Interviewer: The target is an SRPBCC domain-containing protein from Streptosporangiaceae, and this may be one domain of it: MRQLISTTDIAAPPEHVWGVLTDFSRYSEWNPMFTGAAGDLVPGGVLALRMPVTEGGRSMTSRTRVLEAEPGRRLSWRWRVVGSAVLQAVHEFDLRPAGGGTTLVQRETMVGALVPLLSPVIATYEKTFVRLSEALKARSEGEAGRGA
The starting binder is a minibinder of 88 residues: NAEEAKAMKAYLKSRLLIRLIIALKIIISIRYDDSLSEEEKKKKILKVLRKAAVDIVMYKMQVGDVNAANGGGNEEAAAEEEAEEEEE

The two are predicted to dock like this:
């Protein structure tokens, strides 16, 4: 098992952060991990996420199953290769109220036999995972300041 | 179209299986290479396994791309994938 965790304080209410996180049409403006997304944000729904695969800008689509979609609180999805014994990743965004702002906990849990073999790839991915938290913070705080 | 997507996915799967068979043959060759120490064998085998793992992940992403290019059948394609994977 490998787990990535990022905790970030955001000076914007959870409802606003959720709005930024779920505005898929604008992902290409701020999101370093996903250039776009489409799907049904309900438990059991499919979320298709576009991800840059190479630095050359070619993107591929990752089809995921939504596990949780609680507005202003939690968004999580599951991606599998064959099954959890081979490779499964669960990506979670937890928006916790913190005064007038939000504590974001982003977590990704990876299980399966391929995980130890993918360590170098996961290490590179972790850099983008952390940048996602920072970009969500910057976008949320920028919009809250301009749209207030 | 749906038939082209199905043919492309079958091609991608066959290509992956061939690459995995080649990886297995390379691993067997390393195991029987008496010129290598056990530590050298482990390092070479790990490198082959890591490449195979990347090939498997890339295969899954390529299938996702084919399904996305085939249009608005996202829910149907996801249902097919999930039915094959079977929830545990």
């Amino acid at each position: 098992m490998r787990q990535l965790i990022s905790t970030t304080d955001i000076a914007a209410p959870p409802e606003h952060v959720w709005g930024v996180l779920t505005d898929f049409s604008r992902y290409s403006e701020w999101n370093p991990m996903f250039t776009g997304a489409a799907g049904d944000l309900v438990p059991g729904g499919v979320l298709a996420l576009r991800m840059p695969v190479t630095e050359g800008g070619r993107s591929m689509t990752s089809r995921t199953r939504v596990l949780e979609a609680e507005p202003g609180r939690r968004l999580s999805w599951r991606w599998r290769v064959v099954g959890s014994a081979v490779l499964q990743a669960v990506h979670e965004f937890d928006l916790r109220p913190a005064g007038g702002g939000t504590t974001l906990v982003q977590r990704e849990t990876m299980v399966g036999a391929l995980v130890p073999l993918l360590s170098p790839v996961i290490a590179t991915y972790e850099k983008t995972f952390v940048r996602l938290s920072e970009a969500l913070k910057a976008r949320s705080e920028g919009e809250a300041g301009r749209g207030a | 179209n749906a038939e082209e997507a199905k043919a492309m996915k079958a091609y991608l799967k066959s290509r992956l299986l061939i690459r995995l068979i080649i990886a297995l043959k390379i691993i067997i060759s390393i195991r029987y290479d008496d010129s290598l120490s056990e530590e050298e064998k482990k390092k070479k085998i790990l490198k082959v396994l890591r490449k195979a793992a990347v090939d498997i992940v890339m295969y899954k992403m390529q299938v996702g791309d084919v399904n996305a290019a085939n249009g608005g059948g996202n829910e149907e394609a996801a249902a097919e994938e999930e039915a094959e994977e079977e929830e545990e």
Where on the target does it sit?

Designer: On a surface with two characters. One part is oily: the target's helix residues Leu114, Leu117 and Leu118, with Trp79 and Met60 on nearby strands. The other is polar, with the target's Arg63 and Arg65 and some strand backbone open to hydrogen bonds. The binder's second helix covers mostly the oily part, and its third helix brings glutamates to the arginines. All of this, structures and changes in binding alike, is predicted rather than measured.

Interviewer: Start with alanine in place of Gly64. What does that glycine do?

Designer: It sits on helix 2 and makes only slight contact with the target's Thr61 and Arg63. With the mutation, the design ranks better and becomes the best design so far. Ala64 now rests against the target's Thr61, and the added methyl group probably supplies that contact.

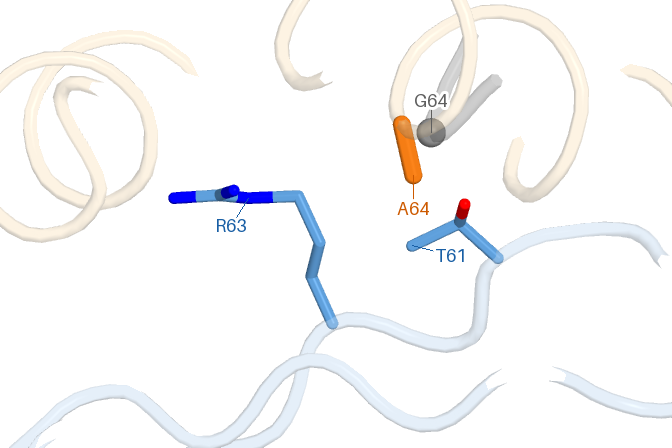
Alanine in place of Gly64, with the old side chain in gray, the new one in orange and the target's Thr61 and Arg63 in blue. The close-ups each come from a single predicted structure, whose polar contacts are dashed; some don't hold up in repeat predictions, and the text doesn't count them.

Interviewer: Next, glycine in place of Ser37, in a loop.

Designer: Ser37 has no lasting contact with the target. The design ranks about level, so the Ala64 design stays the reference. Gly37 doesn't reach the target either, which probably explains the flat result.

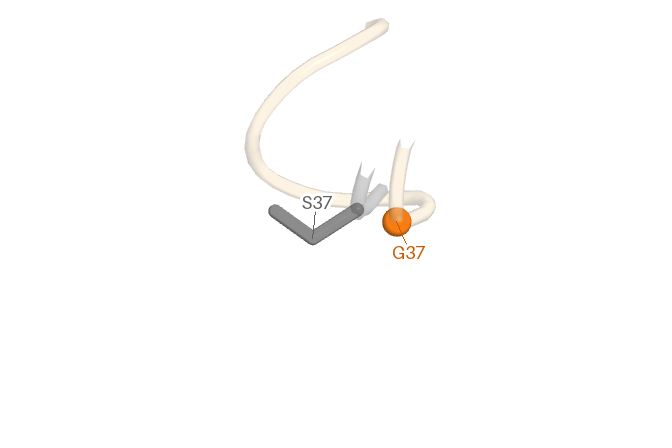
Glycine in place of Ser37, with no target residue close enough to be drawn.

Interviewer: Then a double mutation: leucine in place of Asp65 and aspartate in place of Glu82.

Designer: On helix 2, Asp65 lies against the target's Met60 and hydrogen-bonds to Thr61, including its backbone. On helix 3, Glu82 forms a salt bridge with the target's Arg65. The pair is a far poorer predicted binder and is dropped. The model gives no trustworthy placement for either new residue, and the two effects can't be separated here.

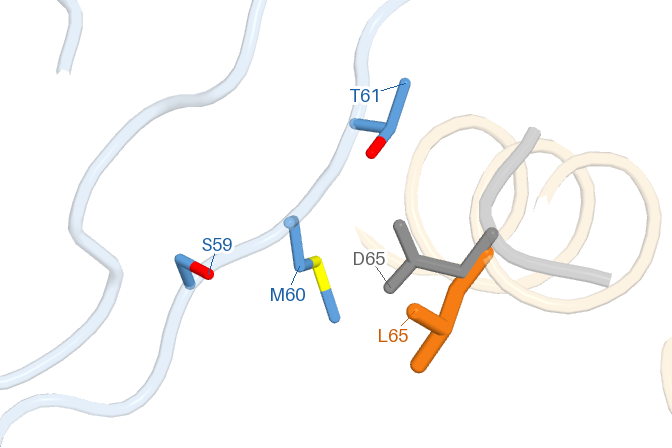
Leucine in place of Asp65, near the target's Ser59, Met60 and Thr61.

Interviewer: What about methionine in place of Asp65, with Glu82 left alone?

Designer: The same Asp65 contacts are at stake, to the target's Met60 and Thr61. Predicted binding is much weaker, and the Ala64 design remains the best. Again there is no reliable pose to read. Methionine can't replace aspartate's hydrogen bonds, which may be the problem.

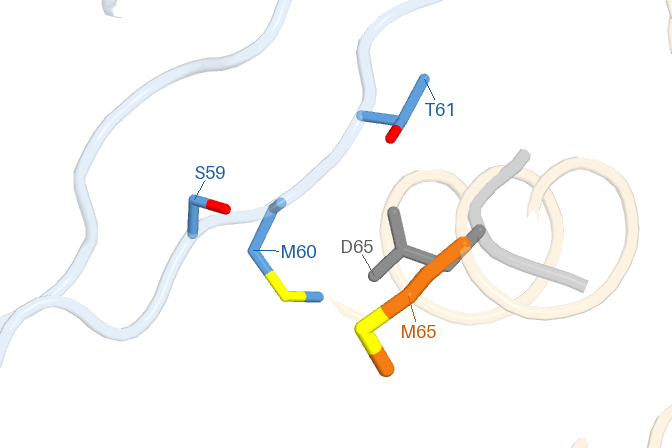
Methionine in place of Asp65, near the target's Ser59, Met60 and Thr61.

Interviewer: And leucine in place of Asp65 on its own?

Designer: This one separates the earlier pair. The design ranks far worse and isn't kept, so Leu65 alone is enough for a large predicted loss; what Asp82 adds stays unknown. The pose is uncertain once more, but leucine, like methionine, lacks a polar group to offer the target's Thr61.

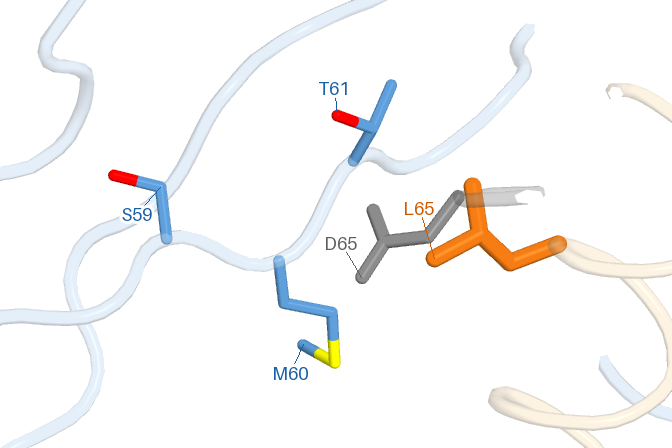
Leucine in place of Asp65 as a single mutation, near the target's Ser59, Met60 and Thr61.

Interviewer: Now two together: glutamine in place of Arg50 and serine in place of Ala64.

Designer: Both are on helix 2. Arg50 lies along the target's Leu117 and Pro120, and Ala64 touches Thr61. The design is predicted to bind more tightly and becomes the new best. Gln50 keeps Leu117 but loses Pro120, while the backbone of Ser64 hydrogen-bonds to the target's Arg63. Glu75 also gains a salt bridge with the target's Arg65. Neither mutation can claim the credit alone.

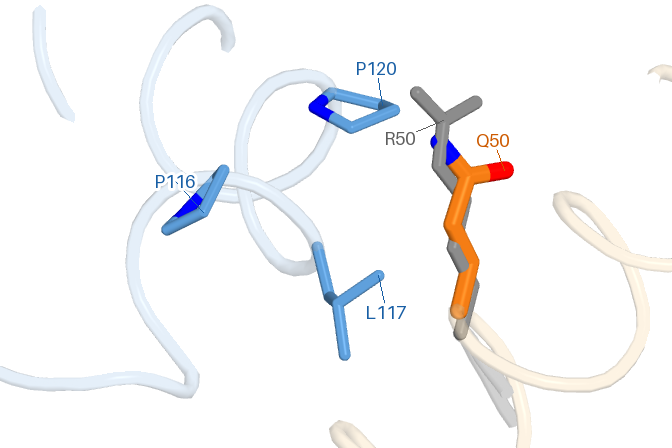
Glutamine in place of Arg50, near the target's Pro116, Leu117 and Pro120.

Interviewer: Leucine in place of Met61?

Designer: Met61, on helix 2, packs against the target's Met60. The modelled interaction is essentially unchanged, so the Gln50 and Ser64 design stays in front. Leu61 still covers Met60 and also meets the target's Ser62. One large oily side chain seems to serve as well as the other.

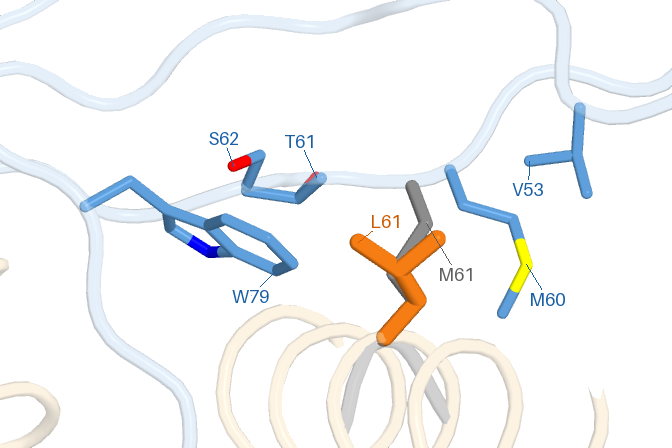
Leucine in place of Met61, near the target's Val53, Met60, Thr61, Ser62 and Trp79.

Interviewer: Alanine in place of Val57?

Designer: Val57 presses on the target's Leu118 from helix 2. The design ranks worse and is set aside. Ala57 has only faint contact with the target's Trp79 and Leu87. Less oily surface at this spot is the likely cause, even though Ala53 picks up a contact with the target's Leu114.

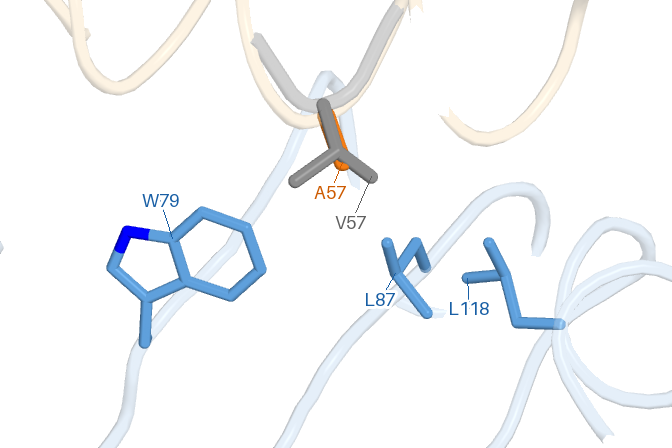
Alanine in place of Val57, near the target's Trp79, Leu87 and Leu118.

Interviewer: Arginine in place of Lys9, over on helix 1?

Designer: Lys9 has no steady contact with the target. There is no real change in the ranking, and the best design so far stands. Arg9 doesn't touch the target either, and it keeps the positive charge, so little difference would be expected.

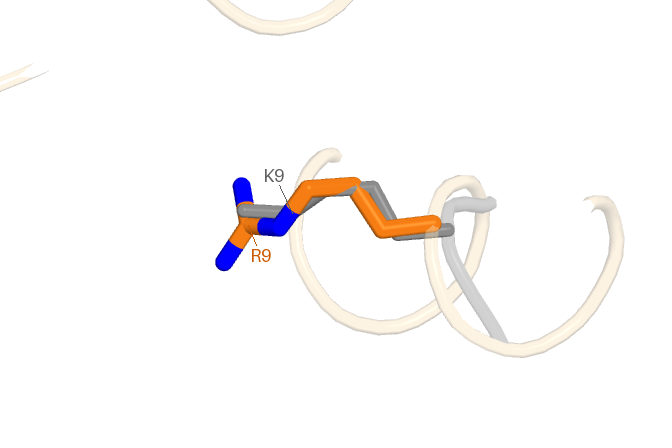
Arginine in place of Lys9, with no target residue close enough to be drawn.

Interviewer: Back to position 65, with threonine in place of Asp65.

Designer: In the current best, Asp65 pairs with the target's Arg50, touches Met60 and hydrogen-bonds to Thr61. The Thr65 design is a better predicted binder, and it takes over as the best. Of those contacts, only the hydrogen bond to the backbone of the target's Thr61 remains. Keeping it may be what separates threonine from leucine and methionine, but the contacts don't show why threonine outranks aspartate.

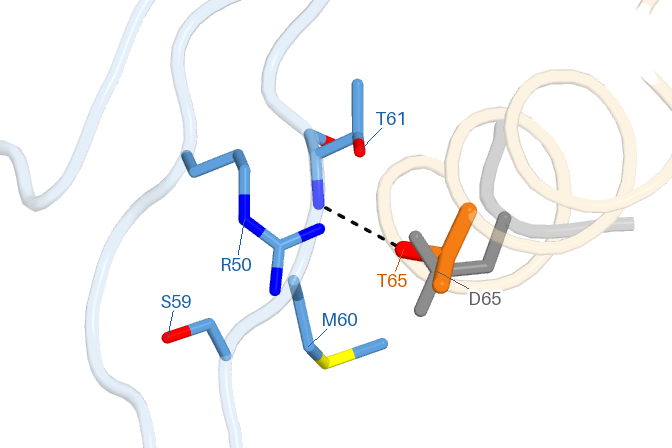
Threonine in place of Asp65, near the target's Arg50, Ser59, Met60 and Thr61.

Interviewer: Proline in place of Asn74, on helix 3?

Designer: Asn74 hydrogen-bonds to the target's Arg63 and to the backbone of Ala38, and it packs on Val46. With proline, the modelled interaction gets weaker, so the Thr65 design is kept. Pro74 touches only the target's Asp40. Its side chain can't form hydrogen bonds, which probably accounts for part of the loss.

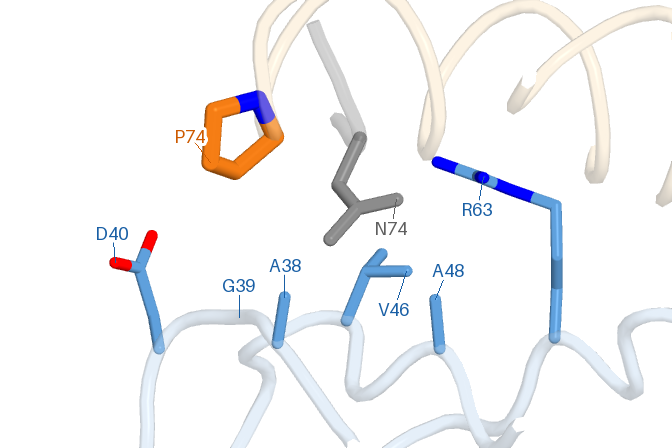
Proline in place of Asn74, near the target's Ala38, Gly39, Asp40, Val46, Ala48 and Arg63.

Interviewer: Glutamate in place of Gln62?

Designer: Gln62, on helix 2, rests on the target's Met60. The design ranks about the same, and the best doesn't change. Glu62 keeps that contact, and the two side chains are close in size, so the added charge seems to matter little here.

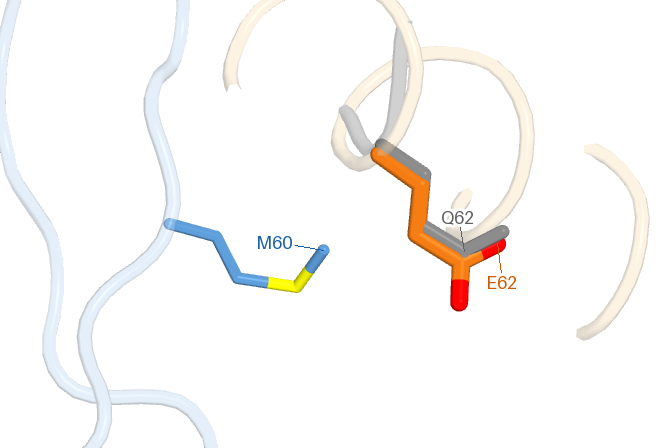
Glutamate in place of Gln62, near the target's Met60.

Interviewer: Threonine in place of Met61?

Designer: Met61 still lies on the target's Met60. This design is predicted to bind more weakly and goes no further. Thr61 does touch Met60, but it is smaller and more polar than methionine or leucine, which probably suits an oily neighbor less well. Ala78 and Glu81 also lose their packing on the target's Arg63.

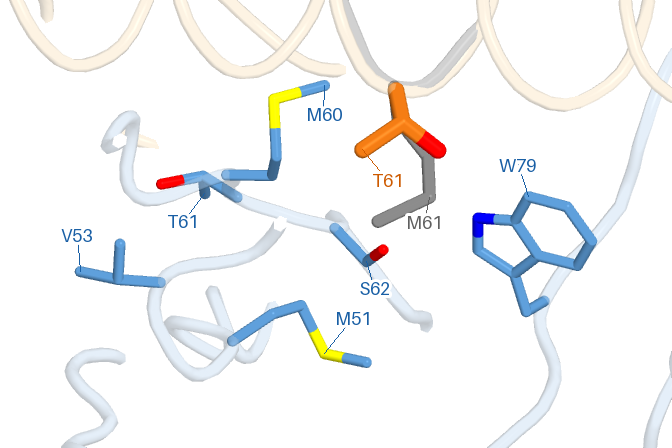
Threonine in place of Met61, near the target's Met51, Val53, Met60, Thr61, Ser62 and Trp79.

Interviewer: Two lysines next, in place of Tyr11 and Tyr59.

Designer: Tyr11 is on helix 1 and Tyr59 on helix 2, and neither has a steady contact with the target. The design ranks far worse and is rejected. The lysines don't reach the target either, yet the whole pose shifts, and Asn74 loses its contacts with the target's Ala38 and Val46. Direct contacts don't explain this. The tyrosines may matter within the binder itself, but the pair can't say which one.

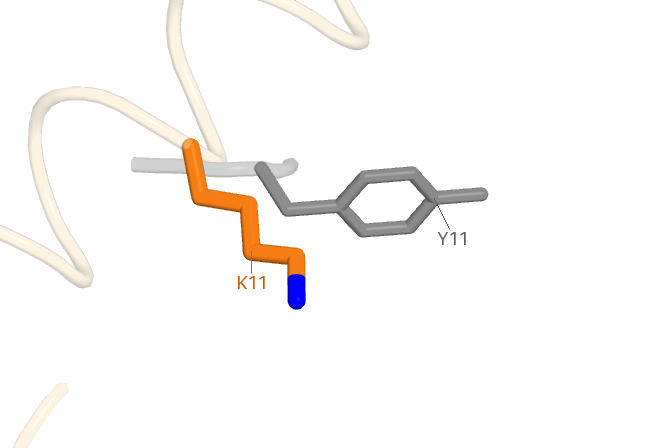
Lysine in place of Tyr11, with the old binder laid onto the new pose and no target residue close enough to be drawn.

Interviewer: Alanine in place of Ser64, together with proline in place of Asn74?

Designer: Ser64 packs on the target's Thr61 and Arg63 and forms a backbone hydrogen bond to Arg63. Asn74 has the hydrogen bonds described earlier. The double mutation is a poorer predicted binder, and the Thr65 design stays. Ala64 keeps the packing but not the hydrogen bond, and Pro74 has only marginal contact with the target's Asp40 and Val46. Since Pro74 alone also ranks worse, it may be responsible here; the share due to Ala64 is unclear.

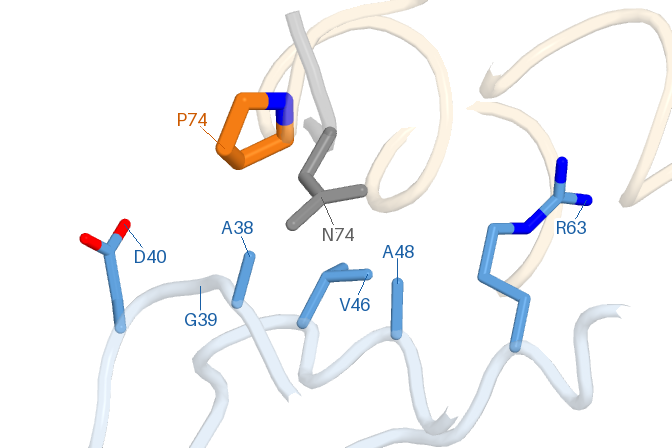
Proline in place of Asn74 in the double mutation, near the target's Ala38, Gly39, Asp40, Val46, Ala48 and Arg63.

Interviewer: Glutamate in place of Ala79, on helix 3?

Designer: Ala79 only grazes the target's Arg65. Predicted binding holds steady, with no reason to replace the best. Glu79 also just grazes Arg65: despite the opposite charges, no salt bridge appears.

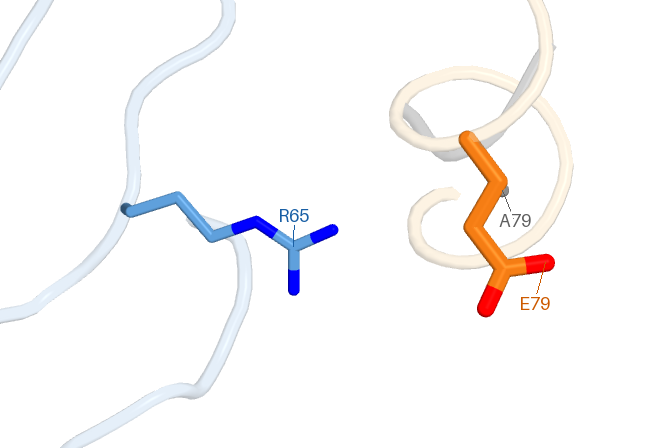
Glutamate in place of Ala79, near the target's Arg65.

Interviewer: And leucine in place of Gln50 with valine in place of Ala78?

Designer: Gln50 packs on the target's Leu117, and Ala78 on Val46 and Arg63. The design ranks far worse and is discarded. No dependable pose comes with it, so the contacts can't explain the drop or divide it between the two mutations.

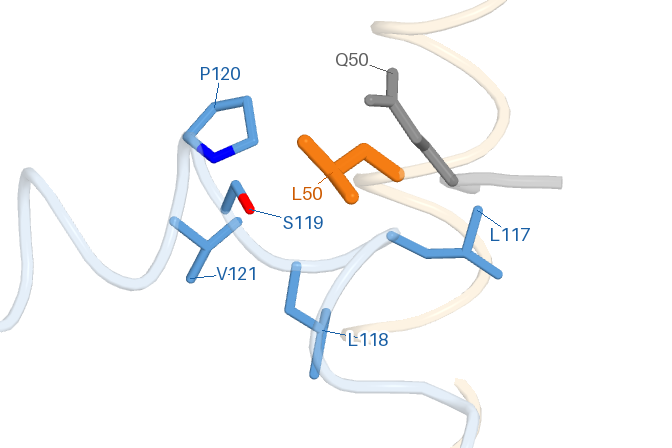
Leucine in place of Gln50, near the target's Leu117, Leu118, Ser119, Pro120 and Val121.

Interviewer: So which design finishes as the best?

Designer: The Thr65 design, which also carries Gln50 and Ser64. It ranks far better than the starting design, though whether it really binds is unknown. Its sequence is: NAEEAKAMKAYLKSRLLIRLIIALKIIISIRYDDSLSEEEKKKKILKVLQKAAVDIVMYKMQVSTVNAANGGGNEEAAAEEEAEEEEE

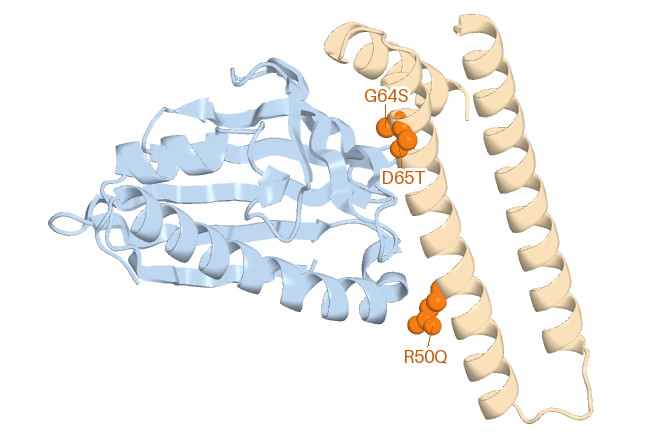
The whole final complex, with the target in pale blue, the binder in pale orange and the side chains that differ from the start as orange spheres.

Interviewer: What does this target want from a binder?

Designer: The predictions favor an oily stretch of helix 2 against the target's Leu114, Leu117 and Leu118, made by Leu49, Ala53, Ile56 and Val57. Trimming Val57 to alanine costs predicted binding. Position 61 wants a large oily side chain, methionine or leucine, over the target's Met60, while position 62 accepts glutamine or glutamate.

Position 65 needs a side chain that can hydrogen-bond to the backbone of the target's Thr61. Threonine ranks above aspartate, and leucine and methionine are to be avoided. At position 64, alanine beats glycine; serine looks suitable, but it arrived together with Gln50. Leucine at 50 and valine at 78 are a poor pair, with the blame unassigned.

On helix 3, Asn74 is worth keeping for its hydrogen bonds, and proline there is best avoided. Glu75, Glu81 and Glu82 supply negative charge to the target's Arg63 and Arg65, though none was tested by itself. Adding one more glutamate at 79 brings nothing. Finally, residues away from the interface aren't all free to change: replacing both Tyr11 and Tyr59 with lysine is predicted to be very costly.